The binder covers a patch of the F5/8 type C domain-containing protein from an uncultured Gammaproteobacteria bacterium. Neighbouring tryptophan and tyrosine side chains give this surface an aromatic centre, and around them lie a pair of cysteines and several polar and charged groups.

Target sequence: MPINKTTNAPTDKGYTKIYSNAYAFSAVKPDGSIRTWGDPSYGGIYTSGYNLALGKPATQSSNSNETDYHASQAVNGNTDGVWYNNSITHTQYEQGAWWQVDLGSKKNISQILIYNRTDCCANRLSNYQVSISDKADFSTHAYQQDFHVAPNPKKTITLDAPGKQGRYVRIQLLDENYLSLAEVQVVGIDL

Starting binder, a 64-residue minibinder: DLDEELRRFHENAKKAMEKALAKGDTKRFKRVAGKTFDTFKESKDESPFARFLIVDLREFVKSQ

Computed backbone of the complex, before any changes:
């Protein structure tokens, strides 16, 4: 009897499609909200919401050049970390380089996923801060945490229930380097 | 180790360029070459090996 497959099954209603593998489930509501449960090693970690950042306006502190590496490359849905496949952001070499996304309005955020470059130079993103704020200039914050291990290939930040509320998400280096991001996903729900 | 990362990146970039040539994909060949040079140029002050790789890649591109 696969007890692990039913661990943390949702008690709420309204799911229109359920997916499964041998050890875990995912379910989708009409608004795109996704929840997973079952064995955590096989994707059973509960997540509430959808990728709020997909296709949203993004900016960064500088652009490496005028034609490529735009901040929008981190919110286009393509997590490919291979540099020459052309879906990676890239700043100039600078102290405290940053990237941010405007979610359009205040959201309840449950996870932030940061996909790094995978083919070289991963340690350029080894000393960074992640923040959630209602202000575009990050003069205040609802969440701020420093990280000191480069994502390989990704870092998943799971926020404590009931999540953190904010409109903007920023990733900022704490040192002098290039900031490169393959993708940033912000999982949560509309308020 | 940056030098080892650059070595692996260089090997994989050459394989990608060879694959692009085998398919006649000239646009991808040029993109892979150009972006690979960019990574080496960005690394040249930290790694003398990056300077060697710039020359090696230039010769490889010319030989194709």
């Amino acid at each position: 009897m696969p007890i692990n497959k039913t661990t943390n099954a949702p008690t709420d209603k309204g799911y229109t499609k359920i997916y499964s593998n041998a050890y875990a489930f995912s379910a989708v509501k009409p608004d795109g909200s996704i929840r997973t449960w079952g064995d955590p090693s096989y994707g059973g970690i509960y997540t509430s919401g959808y990728n709020l950042a997909l296709g949203k306006p993004a900016t960064q502190s500088s652009n490496s050049n005028e034609t490529d590496y735009h901040a929008s490359q981190a919110v286009n849905g393509n997590t490919d970390g291979v540099w020459y496949n052309n879906s990676i952001t890239h700043t100039q070499y600078e102290q405290g380089a940053w990237w941010q996304v405007d979610l359009g309005s205040k959201k309840n955020i449950s996870q932030i996923l940061i996909y790094n470059r995978t083919d070289c130079c991963a340690n350029r993103l080894s000393n960074y801060q992640v923040s959630i704020s209602d202000k575009a200039d990050f003069s205040t914050h609802a969440y701020q945490q420093d990280f000191h291990v480069a994502p390989n290939p990704k870092k998943t930040i799971t926020l404590d229930a009931p999540g953190k509320q904010g409109r903007y998400v920023r990733i900022q280096l704490l040192d002098e380097n290039y900031l490169s991001l393959a993708e940033v996903q912000v999982v949560g729900i509309d308020l | 180790d940056l030098d080892e990362e650059l070595r692996r990146f260089h090997e994989n970039a050459k394989k990608a360029m060879e694959k692009a040539l085998a398919k006649g994909d000239t646009k991808r060949f040029k993109r892979v070459a150009g972006k690979t040079f960019d990574t080496f140029k960005e690394s040249k002050d930290e790694s003398p090996f990056a300077r060697f790789l710039i020359v090696d890649l230039r010769e490889f591109v010319k030989s194709q």

The starting design meets the target with its first two helices. From helix 1, F9 lies against target W83, Y84, D119 and C120, and E5 hydrogen bonds to the backbone of target C121. Helix 2 runs across the patch, from R28 at target N85 to E42 at target H90, R124 and Y178.

All structures and effects on binding described here come from computational prediction, not from experiments. Each step edits the parent sequence, meaning the best design up to that point, and is compared with it.

## Step 1: K35M

K35M, in helix 2, is predicted to destabilize the complex severely. The parent's lysine forms a salt bridge with target D68, hydrogen bonds to Y69 and N86, and rests against W83, Y84 and N86. Methionine keeps a long, flexible chain but lacks the charged tip, which may matter in this sequence. The variant cannot be placed reliably on the target, so its contacts are unknown, and the edit is dropped.

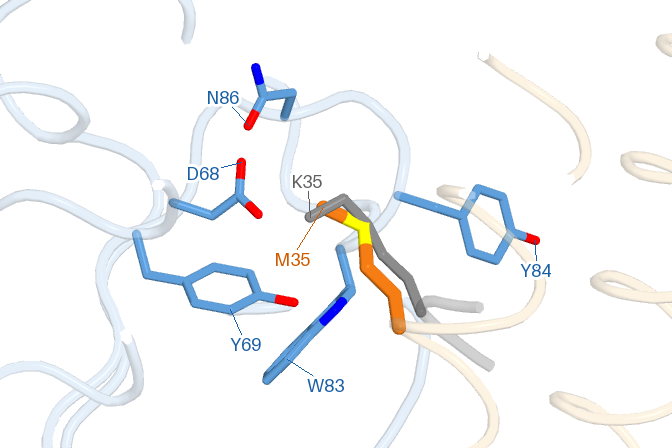
K35M beside target D68, Y69, W83, Y84 and N86, with the old side chain in gray, the new one in orange and target residues in blue. Throughout, dashed lines are the polar contacts of just the one model drawn; the discussion ignores those that don't recur across predictions.

## Step 2: V32W

With V32W, the modelled interaction gets much weaker. The valine, in helix 2, sits against target Y84, while the tryptophan variant has no trustworthy bound structure. A plausible reading is that the space beside the tyrosine suits a compact hydrophobic group and cannot take a bulky indole ring. Valine stays.

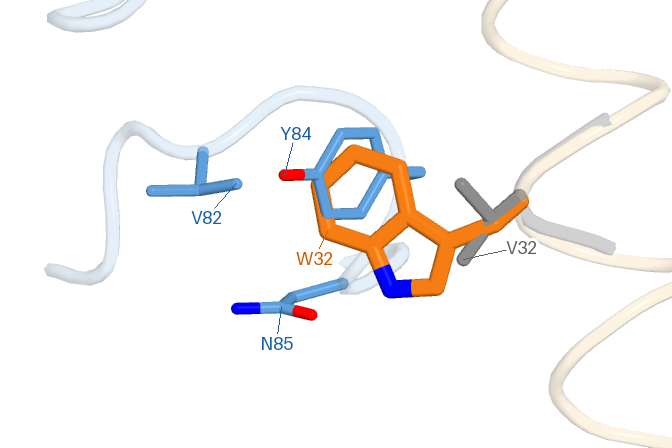
V32W overlaid on the parent's pose, near target V82, Y84 and N85.

## Step 3: S43E

S43E is predicted to be helpful. The serine, late in helix 2, only grazes target R124. Glutamate is longer and negatively charged, and it forms a salt bridge with that arginine, which already pairs with binder E42. This added charge pairing is the likely source of the gain, and E43 enters the parent sequence.

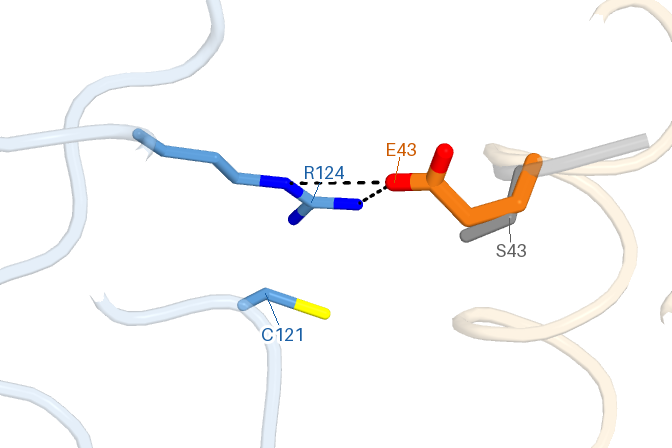
S43E with target C121 and R124.

## Step 4: D38Q

The modelled interaction gets stronger with D38Q. Aspartate at this helix 2 position hydrogen bonds to target Y69. Glutamine keeps that bond, adds one to S64, and lies against the rings of Y69 and W83. Its extra methylene gives it reach, and its neutral amide can both donate and accept hydrogen bonds, which probably suits this partly polar, partly aromatic spot. The edit is kept.

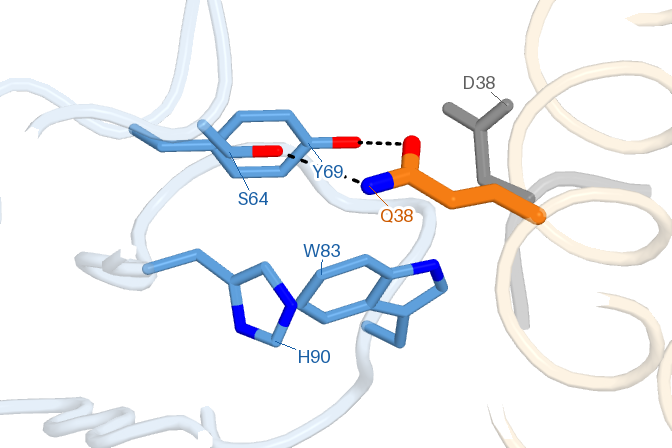
D38Q among target S64, Y69, W83 and H90.

## Step 5: R28A

R28A is predicted to destabilize the complex. The arginine, early in helix 2, hydrogen bonds to target N85, whereas alanine makes no lasting contact with the target. This edge of the interface seems to benefit from a long side chain that can donate a hydrogen bond, and the parent sequence retains R28.

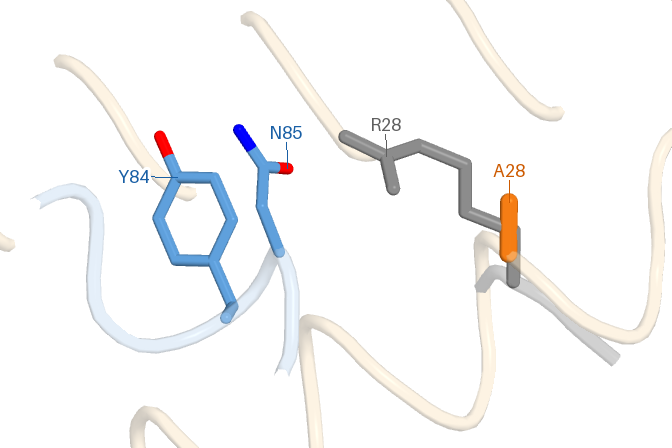
R28A near target Y84 and N85.

## Step 6: K35M

K35M, now made in a parent sequence carrying Q38 and E43, is predicted to stabilize the complex. Lysine's salt bridge to target D68 and its hydrogen bonds to Y69 and N86 disappear. Methionine instead nestles among Y69, W83, Y84 and N86, and the binder backbone here still hydrogen bonds to W83. Elsewhere, binder A13 comes against Y84 and Q38 loses touch with W83.

A flexible nonpolar chain is a natural partner for aromatic rings, and it avoids the cost of stripping water from a charge. Yet the same edit is predicted to be very harmful in step 1. Perhaps Q38 and E43 hold the helix well enough to make lysine's polar bonds dispensable. M35 joins the parent sequence.

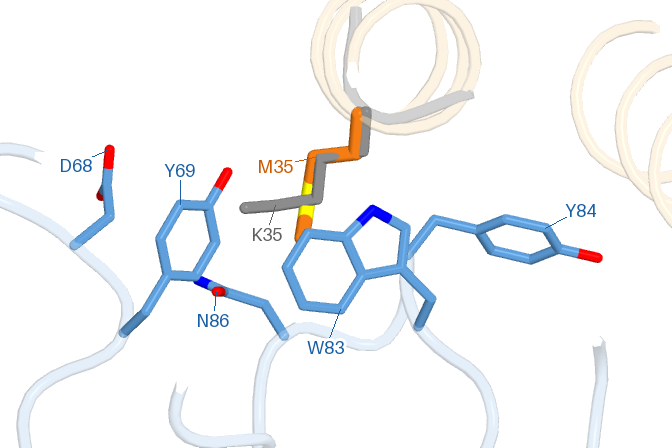
K35M surrounded by target D68, Y69, W83, Y84 and N86.

## Step 7: E5Q, F9W, R31K, M35L

Together, E5Q, F9W, R31K and M35L are predicted to be very harmful. In the parent, E5 touches target C120 and bonds to the C121 backbone, F9 and M35 both contact W83 and Y84, and R31 leans on N86. No dependable pose emerges for the variant. Each swap is chemically modest, but between them they remove a charge, enlarge a ring, shorten a basic side chain and introduce a branch. No single edit can be blamed, and none is kept.

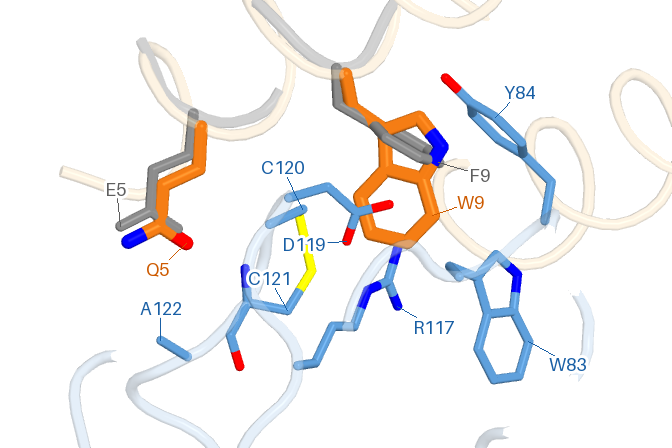
F9W and E5Q overlaid on the parent's pose, with target W83, Y84, R117, D119, C120, C121 and A122.

## Step 8: R31Q

R31Q makes the modelled interaction weaker. Arginine at this helix 2 position lies along target N86, while the shorter glutamine only brushes Y84 and N86. Binder R28 picks up a hydrogen bond to the Y84 backbone, but in this sequence that apparently does not make up for the lost contact. The parent is unchanged.

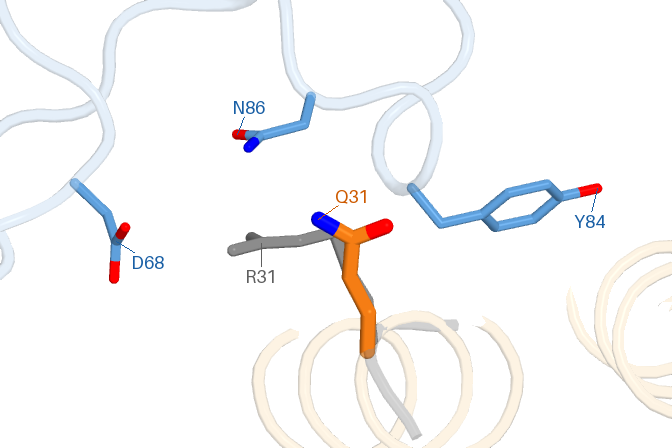
R31Q near target D68, Y84 and N86.

## Step 9: N12D, R31Q, I54A, V55E

The combination of N12D, R31Q, I54A and V55E is predicted to stabilize the complex. This time Q31 trades arginine's contact with target N86 for a hydrogen bond to the Y84 backbone. Binder R28 bonds to that backbone too, while T39 loses its hydrogen bond to W83. Position 12, in helix 1, bonds to Y84 through its own backbone both before and after. Positions 54 and 55, in helix 3, have no persistent target contact.

Since R31Q alone is predicted to be harmful, the accompanying edits appear either to change how the glutamine sits or to outweigh its cost. The gain belongs to the group, and all four edits pass into the parent sequence.

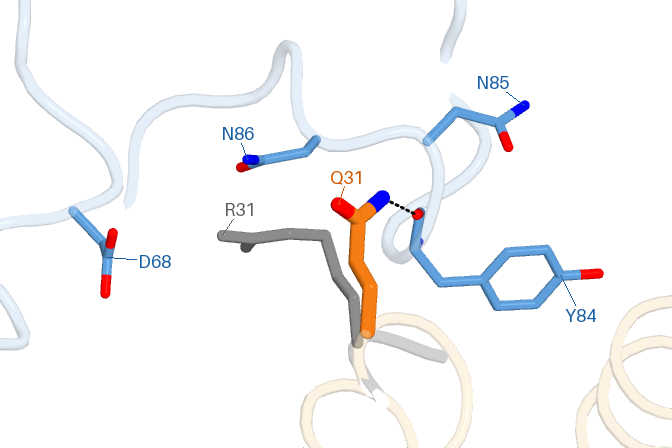
R31Q with target D68, Y84, N85 and N86.

## Step 10: E18R, K44E, D45G, R51K

With E18R, K44E, D45G and R51K, the modelled interaction gets stronger. Position 18 is in helix 1, positions 44 and 45 end helix 2, and position 51 is in helix 3. None holds a contact with the target before or after. The one interface change is that binder E43 now rests against target C121. Altered surface charge or a more flexible helix end might contribute, but the contacts do not really explain the result. The whole set is adopted.

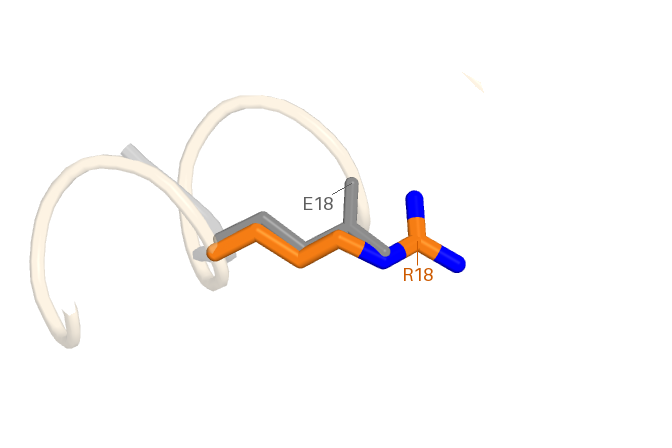
E18R, with no target residue close enough to be drawn.

## Step 11: F9H

F9H is predicted to destabilize the complex greatly. Phenylalanine, in helix 1, contacts target W83, Y84, D119 and C120. Histidine stays against Y84 and C120 and hydrogen bonds to D119, but no longer reaches W83. Binder E5 also comes against C120, and E43 leaves C121. The likely problem is a polar ring in a site that prefers a hydrophobic group, at a cost the new hydrogen bond does not repay. F9 remains.

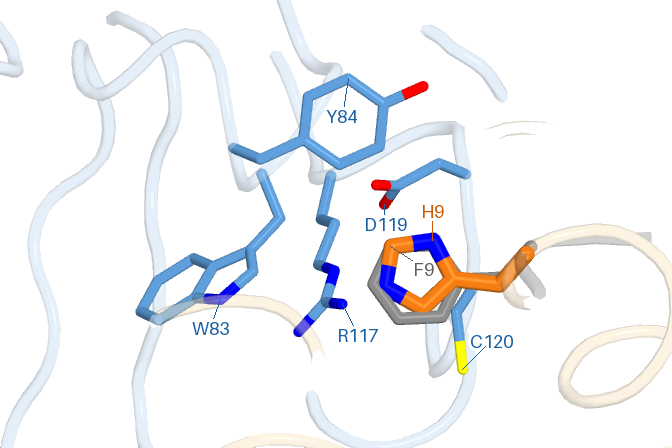
F9H with target W83, Y84, R117, D119 and C120.

## Step 12: F9L, D12N, M35G, Q64N

The modelled interaction gets far weaker when F9L, D12N, M35G and Q64N are combined. Leucine keeps phenylalanine's contacts except the one with target W83. N12 loses the backbone hydrogen bond to Y84, and glycine at 35 makes only a glancing contact with W83. Position 64, at the binder's C-terminus, stays clear of the target.

Binder A13 also leaves Y84 and Q38 loses its bond to Y69, although E5 gains contact with C120 and R28 with Y84. Removing the methionine side chain is the most drastic change, but this step cannot separate the edits. All are discarded.

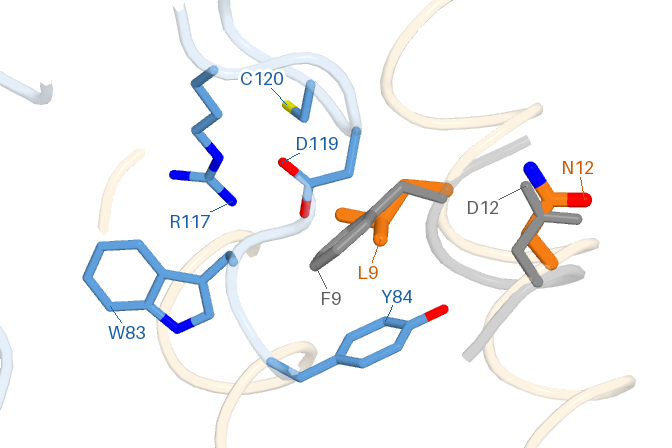
F9L and D12N near target W83, Y84, R117, D119 and C120.

## Step 13: M35G

On its own, M35G is predicted to be very harmful. The backbone hydrogen bond to target W83 survives, but methionine's side-chain contacts with Y69, W83, Y84 and N86 vanish. Binder D12 and A13 lose their hold on Y84, and Q38 gives up its bond to Y69 while gaining contact with W83.

Glycine probably leaves a cavity among the aromatic rings, and it also favors helices poorly. This edit could by itself account for the large loss in step 12. The parent sequence keeps M35.

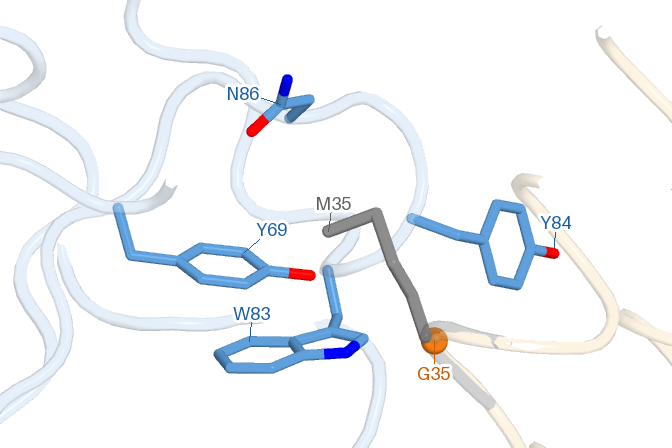
M35G with target Y69, W83, Y84 and N86.

## Step 14: F9L, K15E, M35K, T36V

F9L, K15E, M35K and T36V are jointly predicted to destabilize the complex. Lysine at 35 restores the salt bridge to target D68 and the hydrogen bonds to Y69 and N86. Valine at 36 sits against Y84, which threonine only skims. L9 again misses W83, and position 15, in helix 1, makes no regular target contact with either side chain.

Meanwhile, binder D12 and A13 let go of Y84 and E43 of C121, while E5 gains contact with C120. The result agrees with the preference for methionine in step 6, though the other edits may share responsibility. None is retained.

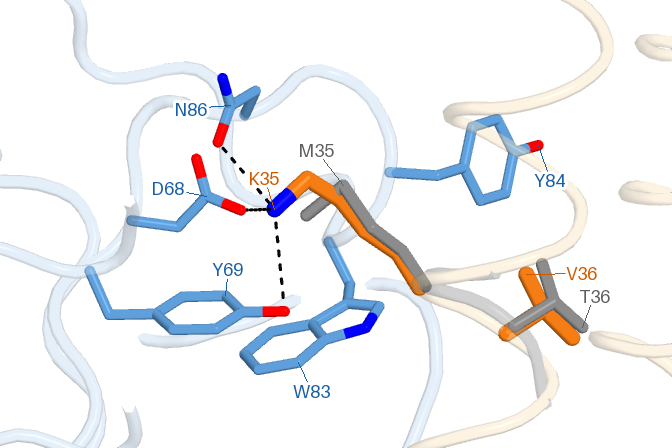
M35K and T36V with target D68, Y69, W83, Y84 and N86.

## Step 15: E5I, Q31R, V32L, E42L

Making E5I, Q31R, V32L and E42L at once leaves the modelled interaction much weaker. In the parent, E5 and Q31 hydrogen bond to the target backbone at C121 and Y84 respectively, and V32 touches Y84. E42 hydrogen bonds to H90, lies against H90 and Y178, and forms a salt bridge with R124.

The variant's position on the target is too uncertain to read contacts from. Hydrophobic replacements for the glutamates cannot make their polar bonds, and leucine may crowd Y84, but the individual effects are unresolved. The parent sequence stands.

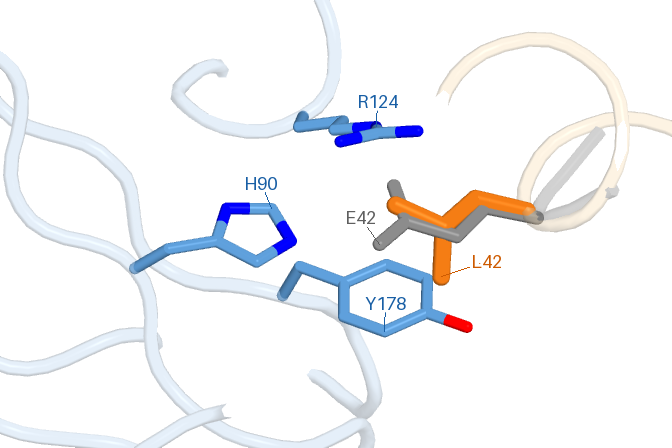
E42L overlaid on the parent's pose, beside target H90, R124 and Y178.

## Step 16: F9L

F9L alone is predicted to be harmless, leaving the modelled interaction about as strong as before. Leucine contacts target Y84, D119 and C120 but not W83, and binder E5 comes against C120. Histidine also misses W83 and fares far worse, which suggests that hydrophobic character matters more here than aromaticity or that particular contact. With no clear gain, the parent sequence keeps F9.

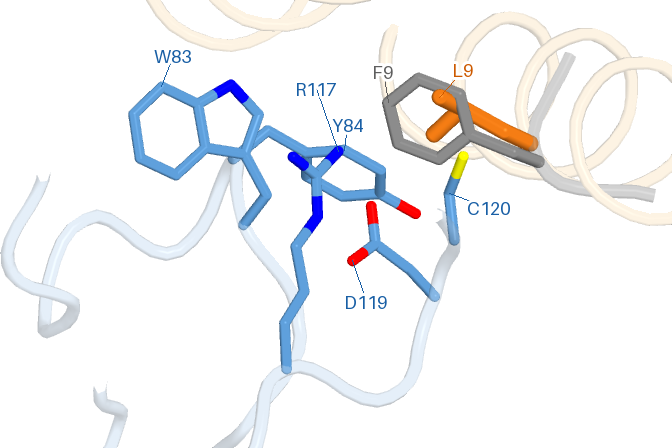
F9L with target W83, Y84, R117, D119 and C120.

## Step 17: E5I

E5I is predicted to destabilize the complex sharply. Glutamate, early in helix 1, hydrogen bonds to the backbone of target C121. Isoleucine touches C120, but its side chain cannot form a hydrogen bond. Nonpolar contact seems a poor substitute for this anchor, and its loss may also contribute to the outcome of step 15. The edit is not adopted.

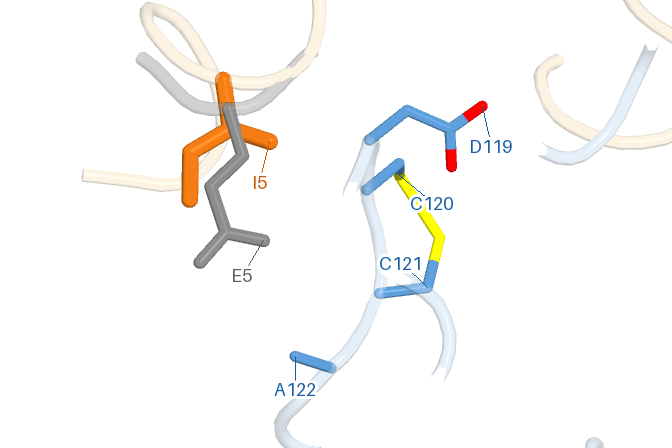
E5I near target D119, C120, C121 and A122.

## The resulting design

The best design overall is the one from step 10. It carries N12D, E18R, R31Q, K35M, D38Q, S43E, K44E, D45G, R51K, I54A and V55E. Its modelled interaction is far stronger than that of the starting design, and its interface is predicted with confidence.

Final sequence: DLDEELRRFHEDAKKAMRKALAKGDTKRFKQVAGMTFQTFKEEEGESPFAKFLAEDLREFVKSQ

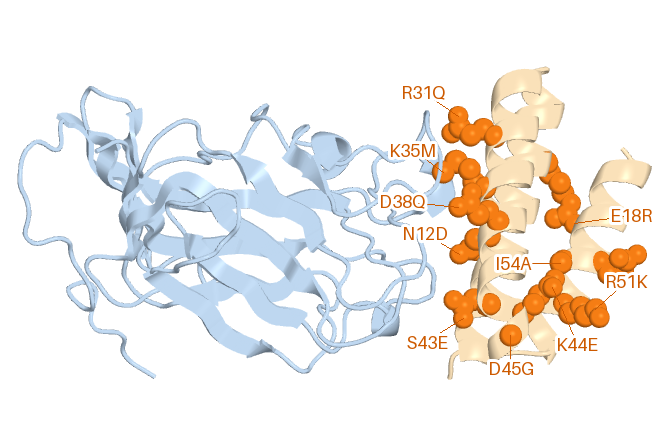
The whole final complex, with the target in pale blue, the binder in pale orange and side chains that differ from the start as orange spheres.

## What this target wants from a binder

The predictions favor hydrophobic side chains of the right size around target W83 and Y84. Binder position 9 takes phenylalanine or leucine, and position 32 suits a compact valine. Position 35 needs a long side chain, with methionine preferred to lysine once Q38 and E43 are present. Binder A13 and A16 add contact with Y84, and L6 with C120.

Around that centre, the predictions favor polar side chains long enough to reach their partners: E5 for the target's C121 backbone, R28 for N85 and the Y84 backbone, Q38 for S64 and Y69, and E43 for R124. Binder E42 engages H90, R124 and Y178, and T39 bonds to R117, though neither is tested alone. Q31 bonds to the Y84 backbone but is favored only in combination with other edits.

The changes to avoid, according to the predictions, are isoleucine at binder position 5, histidine at 9, alanine at 28, tryptophan at 32 and glycine at 35. Positions 31 and 35 are best judged in the sequence that will carry them, since the predicted outcome of the same edit can reverse with the rest of the binder.